# Side-chain substitutions in a minibinder against RaiA

The site on ribosome-associated translation inhibitor RaiA, from a Marinimicrobia bacterium, posed a problem of mixed chemistry: its largely helical surface sets aromatic and aliphatic side chains among charged ones. A binder must cover the former without leaving the latter short of water or polar partners.

Target sequence: MNINFTARHFRAPDDLRDYAKDAVVRFEKHFDRIDQCEIVMLHENSVFMTEINLHIPQHDLYAKSSSPNGFKSIQGCIDKISSQIVKIVDQWKKHR

Starting 64-residue binder: MLSAKEARKELKDFLINEYGVTEEAIKDSGFLNAYILFYMIGTPIEEAAEDFVERLEQMEALEQ

Predicted starting complex, target first:
């Protein structure tokens, strides 16, 4: 799995960057079908906006989340992507 | 494999009953869906719950 983190228009602190990468690594610990993860963050007007593109077999998933707290903007994206995967997996059970 | 509805209910109940996590804290965490997925696809509930609580504590520390 390749994880790319890009901060646009600001220098992301090491703990924010590490949290973003660690959140994806923790996710992969349990869900190991990730080909690539691209994380893009902006910080404008005291708001962090995080975008995550997650590439898994047969699916490209996208989420965007904004918060004054950069950690929460990252987690919001992961929760939204997780919800999308939950729906995909739940459909697999129903389509026997 | 558990349905999403079953996994959500079981994981929430386990967190509340075994770890004393409030429903408000679960709702406000912003990462419950990841652990629902993990439980659905085979992560043992105790492991999923421990990892959830650890991350909840980590997030609280970062907010201070």
């Amino acid at each position: 799995m390749n994880i790319n983190f890009t901060a646009r228009h600001f220098r992301a602190p090491d703990d924010l960057r590490d949290y973003a990468k660690d959140a994806v690594v923790r996710f992969e610990k349990h869900f190991d079908r990730i080909d690539q993860c691209e994380i893009v963050m902006l910080h404008e007007n005291s708001v962090f906006m995080t975008e995550i593109n997650l590439h898994i077999p047969q699916h490209d998933l996208y989420a965007k989340s904004s918060s004054p707290n950069g950690f929460k903007s990252i987690q919001g994206c992961i929760d939204k992507i997780s919800s999308q995967i939950v729906k995909i997996v739940d459909q697999w059970k129903k389509h026997r | 494999m558990l349905s999403a509805k079953e996994a959500r209910k079981e994981l929430k109940d386990f967190l509340i009953n075994e770890y004393g996590v409030t429903e408000e804290a679960i709702k406000d965490s912003g990462f419950l869906n990841a652990y629902i997925l993990f439980y659905m696809i085979g992560t043992p509930i105790e492991e999923a719950a421990e990892d959830f609580v650890e991350r909840l504590e980590q997030m609280e520390a970062l907010e201070q």

All structures and binding outcomes were computational predictions, based on a model's assessment of the interface rather than on measurement.

## 1. Q58->R

Against the starting design, Q58->R likely tied on predicted binding. In helix 4, glutamine had only grazed target Y19 and R26. Arginine formed a salt bridge with target D22 but lay near the positive R26, so attraction and repulsion may have cancelled. It was not retained.

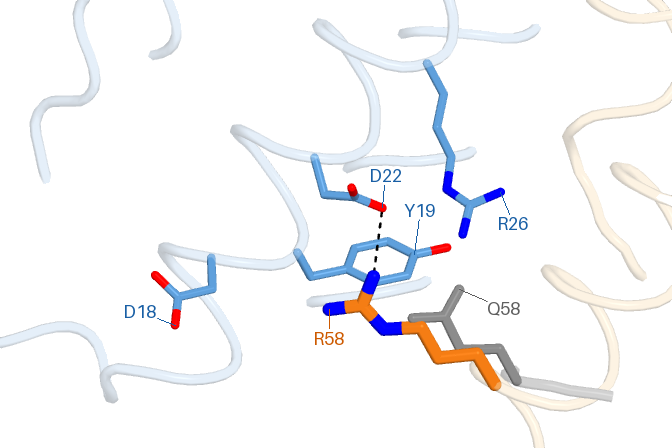
Q58->R near target Y19, D22 and R26, with the old side chain gray, the new one orange and target residues blue. In every panel, a dashed line is a polar contact in that particular model; some don't hold up in repeat predictions, and the text doesn't count them.

## 2. F31->W/Q58->E

When introduced into this binder, F31->W/Q58->E improved predicted binding. In helix 3, binder F31 had rested against target Q75; the larger indole reached target A23 and I78 and hydrogen-bonded to Y19. Binder E58 also settled against target Y19. This mutant alone could not apportion the gain, and both substitutions entered the current lead.

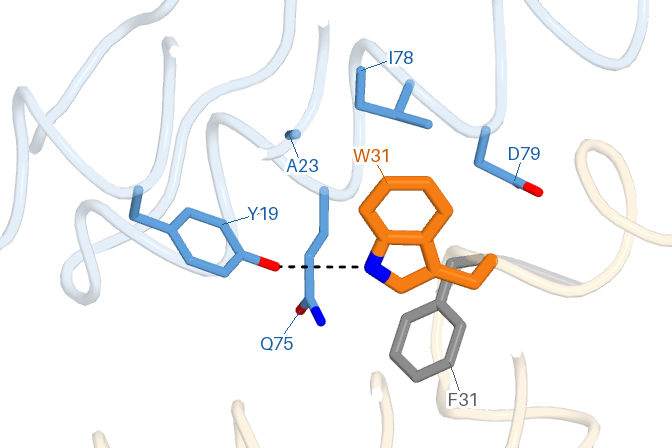
F31->W among target Y19, A23, Q75 and I78.

## 3. L2->E

In silico, the L2->E mutant's affinity was on par with the current lead. Both side chains at this loop position merely brushed target K93, and the added carboxylate formed no salt bridge. Leucine stayed.

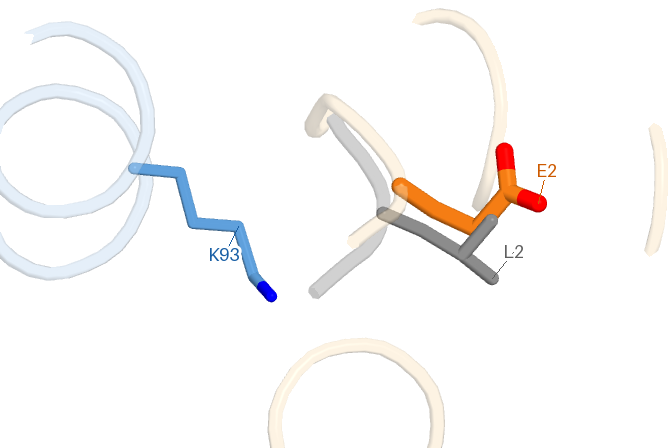
L2->E beside target K93.

## 4. A4->H/L37->Y

When A4->H/L37->Y was introduced into the current lead, predicted binding declined sharply. Binder A4, in helix 1, had contacted target D90, while L37, in helix 3, nestled among target F27, F31, I85 and V89. The mutant could not be placed reliably and was discarded. Either larger, more polar side chain may have crowded the interface.

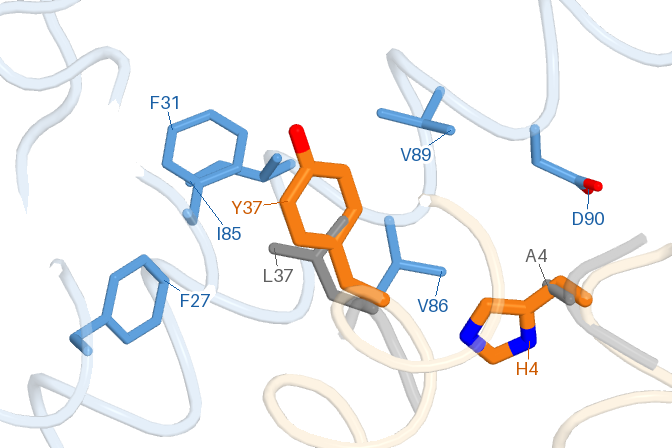
A4->H/L37->Y laid onto the earlier design's pose, with target F27, F31, I85, V89 and D90.

## 5. E58->Q

Against the current lead, E58->Q was predicted to tie. Amide and acid both lay against target Y19. Because this reversion had no evident cost, tryptophan probably accounted for the gain in mutant 2. The lead kept E58.

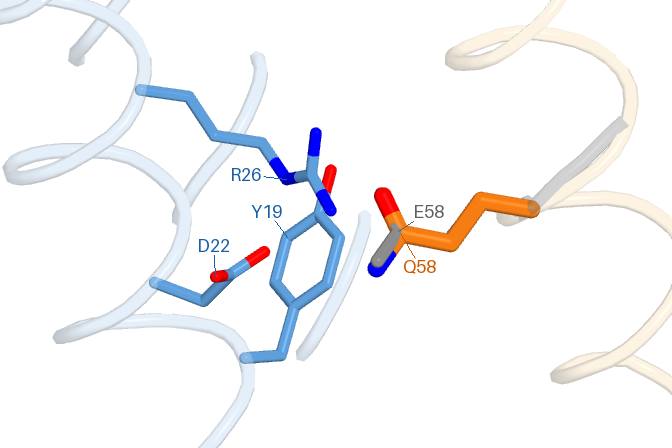
E58->Q near target Y19, D22 and R26.

## 6. L2->P/A34->K

In this binder, L2->P/A34->K had no appreciable effect on predicted binding. Proline, like leucine, skimmed target K93. In helix 3, K34 preserved alanine's contact with target F27 and added hydrogen bonds to target Q75 and, through backbone, D79. Binder W31 meanwhile lost target A23 and I78, possibly offsetting those additions. Neither substitution was kept.

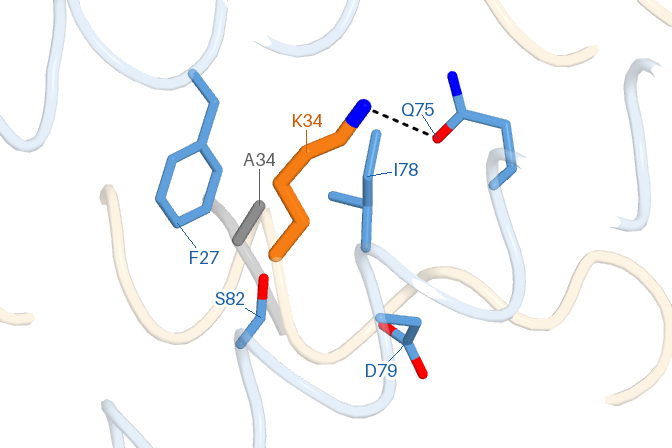
A34->K with target F27, Q75 and D79.

## 7. I41->V

The I41->V mutant's computed affinity matched that of the current lead. Isoleucine in helix 3 had leaned on target F31 and V89, which the shorter valine scarcely reached. Close packing here therefore seemed dispensable, although I41 remained.

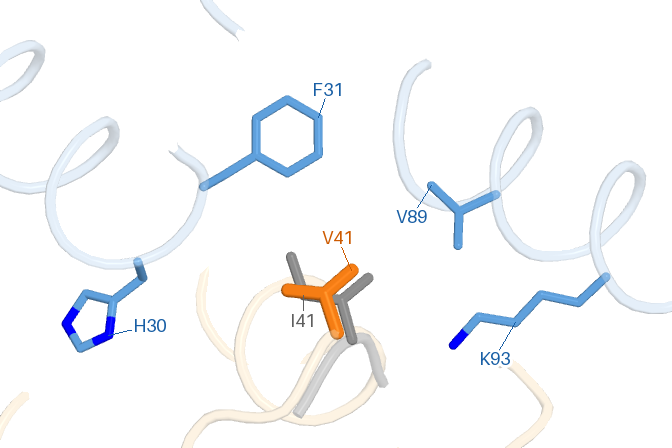
I41->V near target H30, F31 and V89.

## 8. N33->Y

When N33->Y was introduced, predicted binding held steady. This helix 3 position gave up its hydrogen bond to target D79 but still covered target S82 and S83. The ring's broader surface may have compensated. Asparagine was retained.

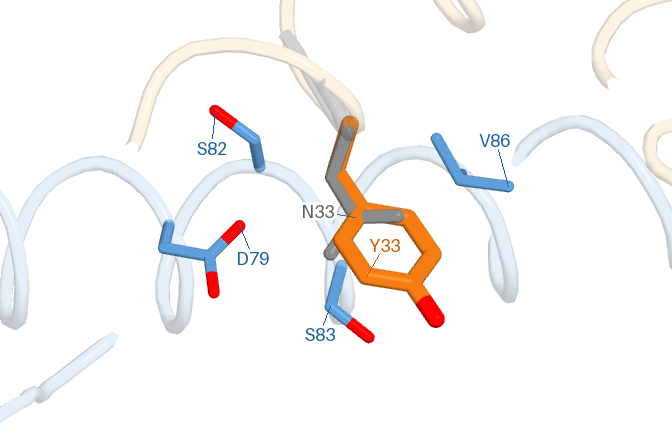
N33->Y beside target D79, S82 and S83.

## 9. F38->L/R55->L

Against the current lead, F38->L/R55->L likely lost on predicted binding. In helix 3, F38 had touched target F27, H30 and F31, whereas leucine reached only H30. In helix 4, L55 kept contact with target R26 while removing a like-charge pairing. Binder T43 also lost its hydrogen bond to target H30. Reduced aromatic packing was a plausible cause, not isolated here, and the pair was dropped.

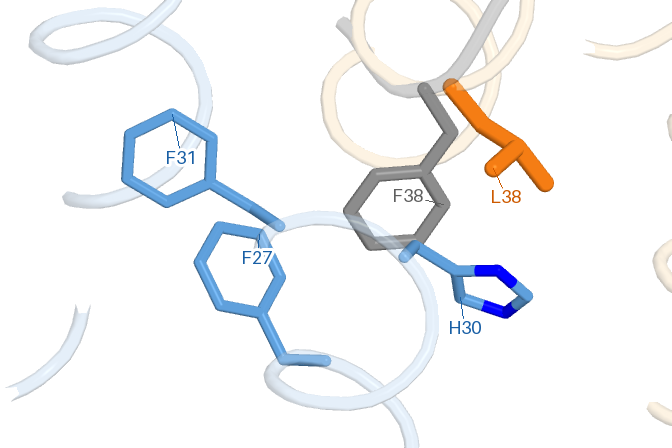
F38->L with target F27, H30 and F31.

## 10. A34->S

Placed in this binder, A34->S left predicted binding essentially unchanged. Serine was small enough to stay against target F27 and hydrogen-bonded to target S82. A new hydrogen bond often only repays the cost of shedding water, which may have applied here. Alanine stayed.

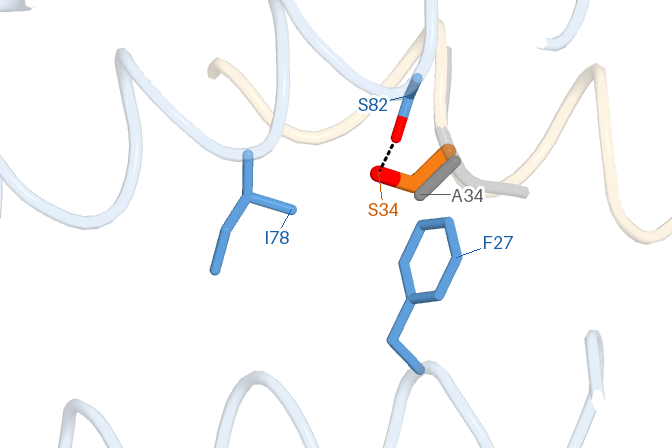
A34->S near target F27, I78 and S82.

## 11. F38->S

In silico, the F38->S mutant's affinity fell far below that of the current lead. Serine touched and hydrogen-bonded to target H30 but abandoned target F27 and F31. A small polar group apparently could not replace a ring in this aromatic cluster, and F38 was kept.

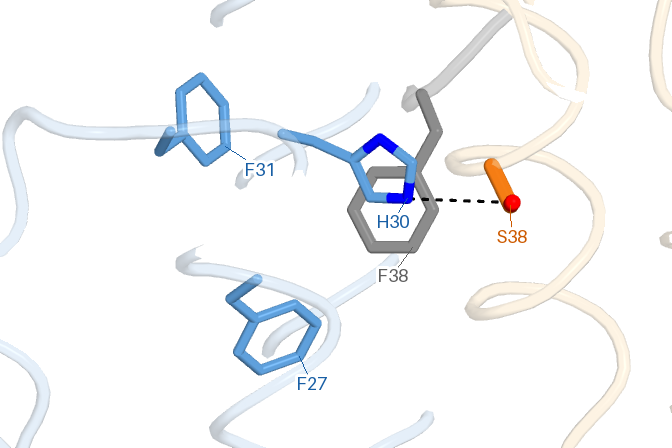
F38->S facing target F27, H30 and F31.

## 12. D51->E

When D51->E was introduced into the current lead, predicted binding improved. Aspartate in helix 4 had hydrogen-bonded to target H30. Glutamate preserved that bond and, probably through its extra methylene, reached a salt bridge with target K29. Binder E47 also paired with K29, and binder T43 packed against H30. This mutant became the current lead.

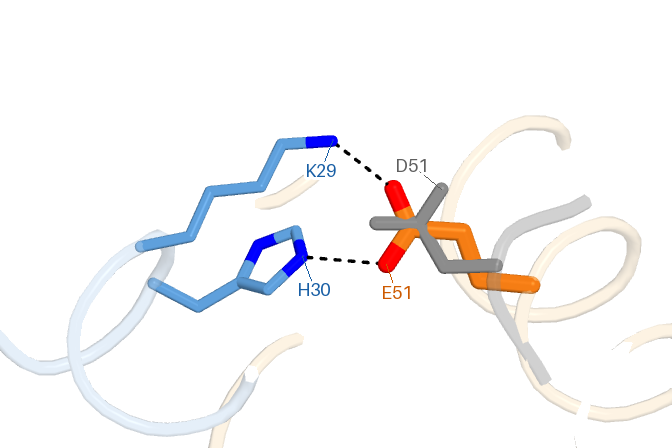
D51->E beside target K29 and H30.

## 13. E51->K

Against the current lead, E51->K was predicted to lose on binding. Lysine made no stable target contact, forfeiting target K29 and H30, and binder E47 and T43 lost their links to those residues too. Repulsion from K29 was a reasonable explanation. Glutamate remained.

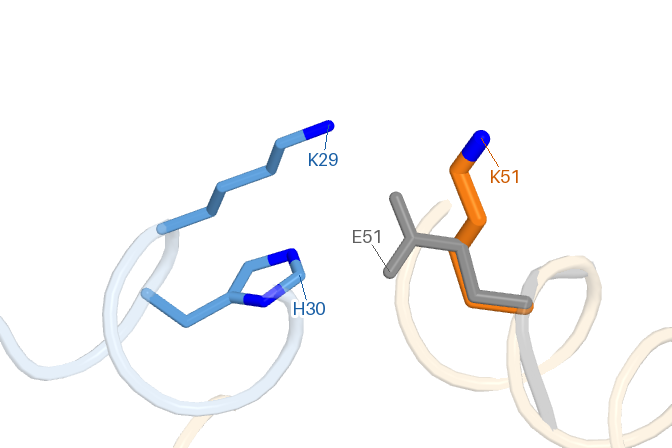
E51->K beside target K29 and H30.

## 14. W31->L

When introduced into this binder, W31->L improved modelled binding. Leucine kept target Q75 but relinquished tryptophan's contacts with target Y19, A23 and I78, so its own contacts did not explain the gain. Helix 3 may have seated better: binder G30 and N33 gained backbone hydrogen bonds to target Q75 and D79, respectively, and binder I36 met target V86, although other contacts lapsed. The mutant became the current lead.

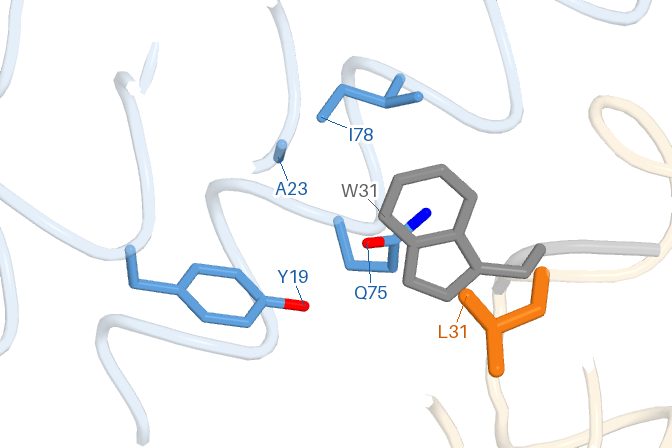
W31->L among target Y19, A23, Q75 and I78.

## 15. A34->F

The A34->F mutant's computed affinity declined steeply relative to the current lead. The ring added target R26 to the existing F27 contact, but binder N33 lost its backbone bond and packing with target D79, and binder L37 lost target F27. Rigid bulk may have displaced helix 3 where small serine and flexible lysine had fitted. Alanine was retained.

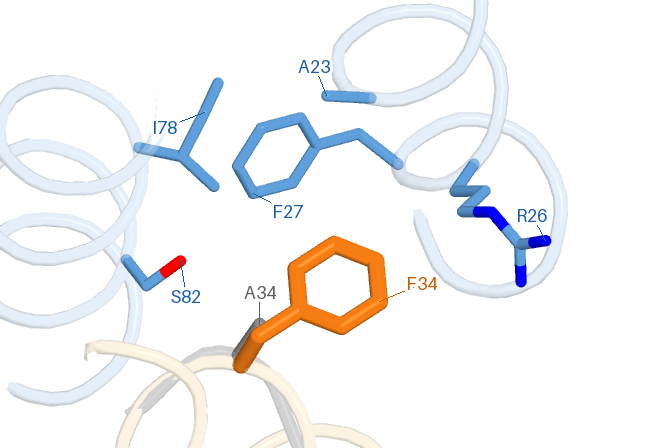
A34->F among target R26, F27, I78 and S82.

## 16. F38->L

When F38->L was introduced alone, predicted binding dropped sharply. Leucine held target H30 but lost F27, and binder T43 again lost its hydrogen bond to H30. Hydrophobicity without the ring's reach and shape seemed insufficient, supporting the interpretation of mutant 9. The lead kept F38.

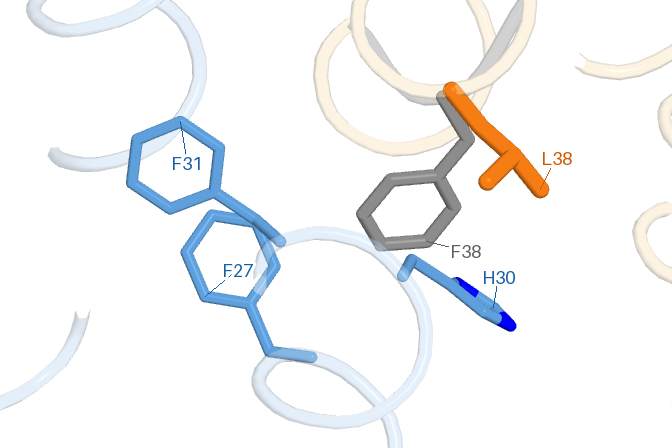
F38->L facing target F27, H30 and F31.

## 17. T43->V

Against the current lead, T43->V likely tied on modelled binding. Valine, similar in shape to threonine, maintained this loop's packing against target H30 without the hydrogen bond, suggesting that the hydroxyl contributed little. Threonine stayed.

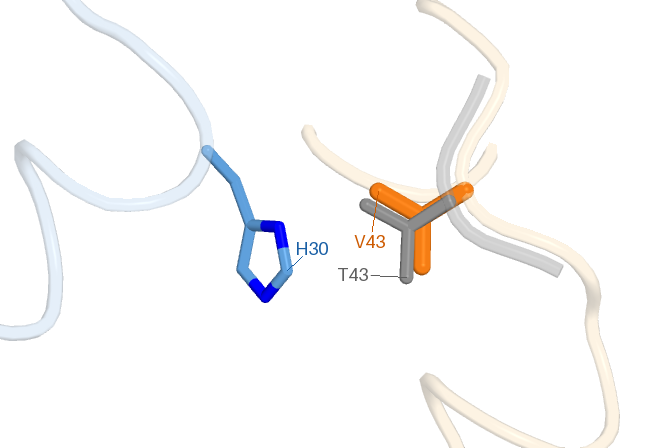
T43->V beside target H30.

## 18. A34->F/M59->F

In this binder, A34->F/M59->F impaired predicted binding. In helix 4, F59 added target F71 and K72 to methionine's contacts with Y19 and Q75. Binder F34 spread from target F27 to R26 and I78, but binder N33 again loosened from target D79, and binder I36 left target V86. The resemblance to mutant 15 implicated F34. Neither substitution was adopted.

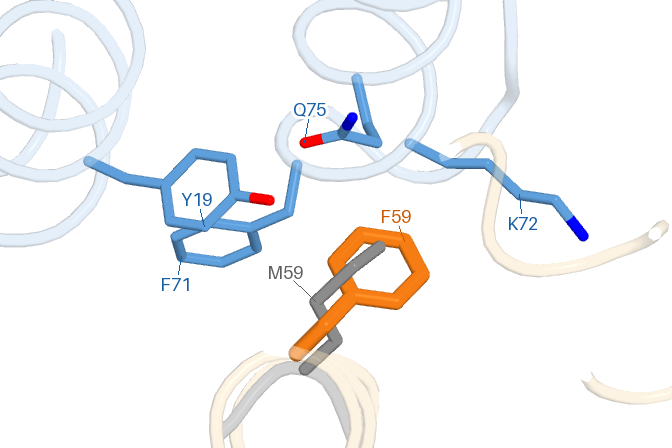
M59->F with target Y19, F71, K72 and Q75.

## 19. M59->F

In silico, the M59->F mutant's affinity was level with the current lead. The ring exchanged target Y19 and Q75 for F71 and K72, apparently an even trade, which further implicated F34 in the preceding loss. Methionine remained.

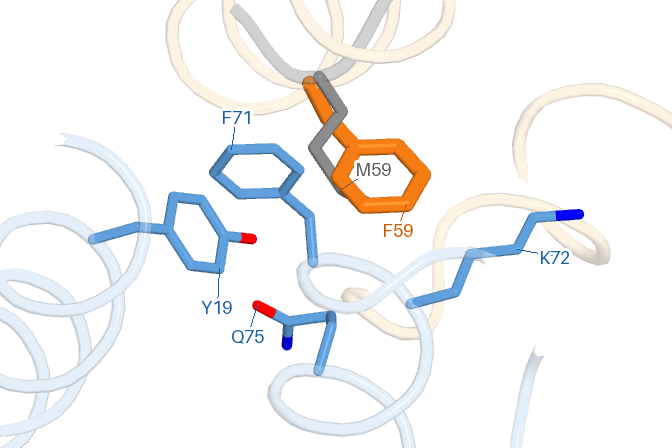
M59->F alone, near target Y19, F71, K72 and Q75.

## Final design and preferences of the site

The best design was mutant 14, which differed from the start by F31->L/D51->E/Q58->E. It was predicted to bind far better than the starting binder, with a confidently modelled interface.

Final sequence: MLSAKEARKELKDFLINEYGVTEEAIKDSGLLNAYILFYMIGTPIEEAAEEFVERLEEMEALEQ

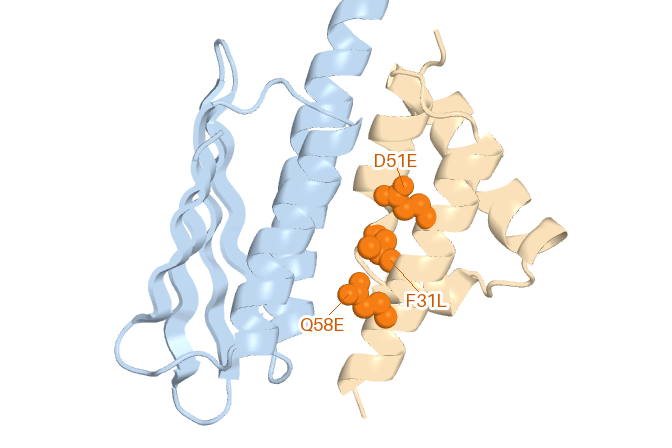
The final complex, with the target pale blue, the binder pale orange and side chains that differ from the start as orange spheres.

The predictions favored a hydrophobic face on binder helix 3, with F38 against target F27 and H30, and L37 and M40 covering the patch formed by target F31, I85, V86 and V89. Alanine sufficed at binder position 34, where serine and lysine were tolerated. At binder position 31, leucine outperformed tryptophan, which probably outperformed phenylalanine. Binder position 51 favored glutamate near target K29 and H30, although only its H30 contacts persisted in the final model. Binder positions 2, 33, 41, 43, 58 and 59 were indifferent to the substitutions tested.

The predictions disfavored leucine or serine at binder position 38, a rigid ring at 34, positive charge at 51, and the joint enlargement of positions 4 and 37. Extra polar contacts brought no dependable benefit, whereas every mutant that lost packing against target F27 was predicted to bind worse.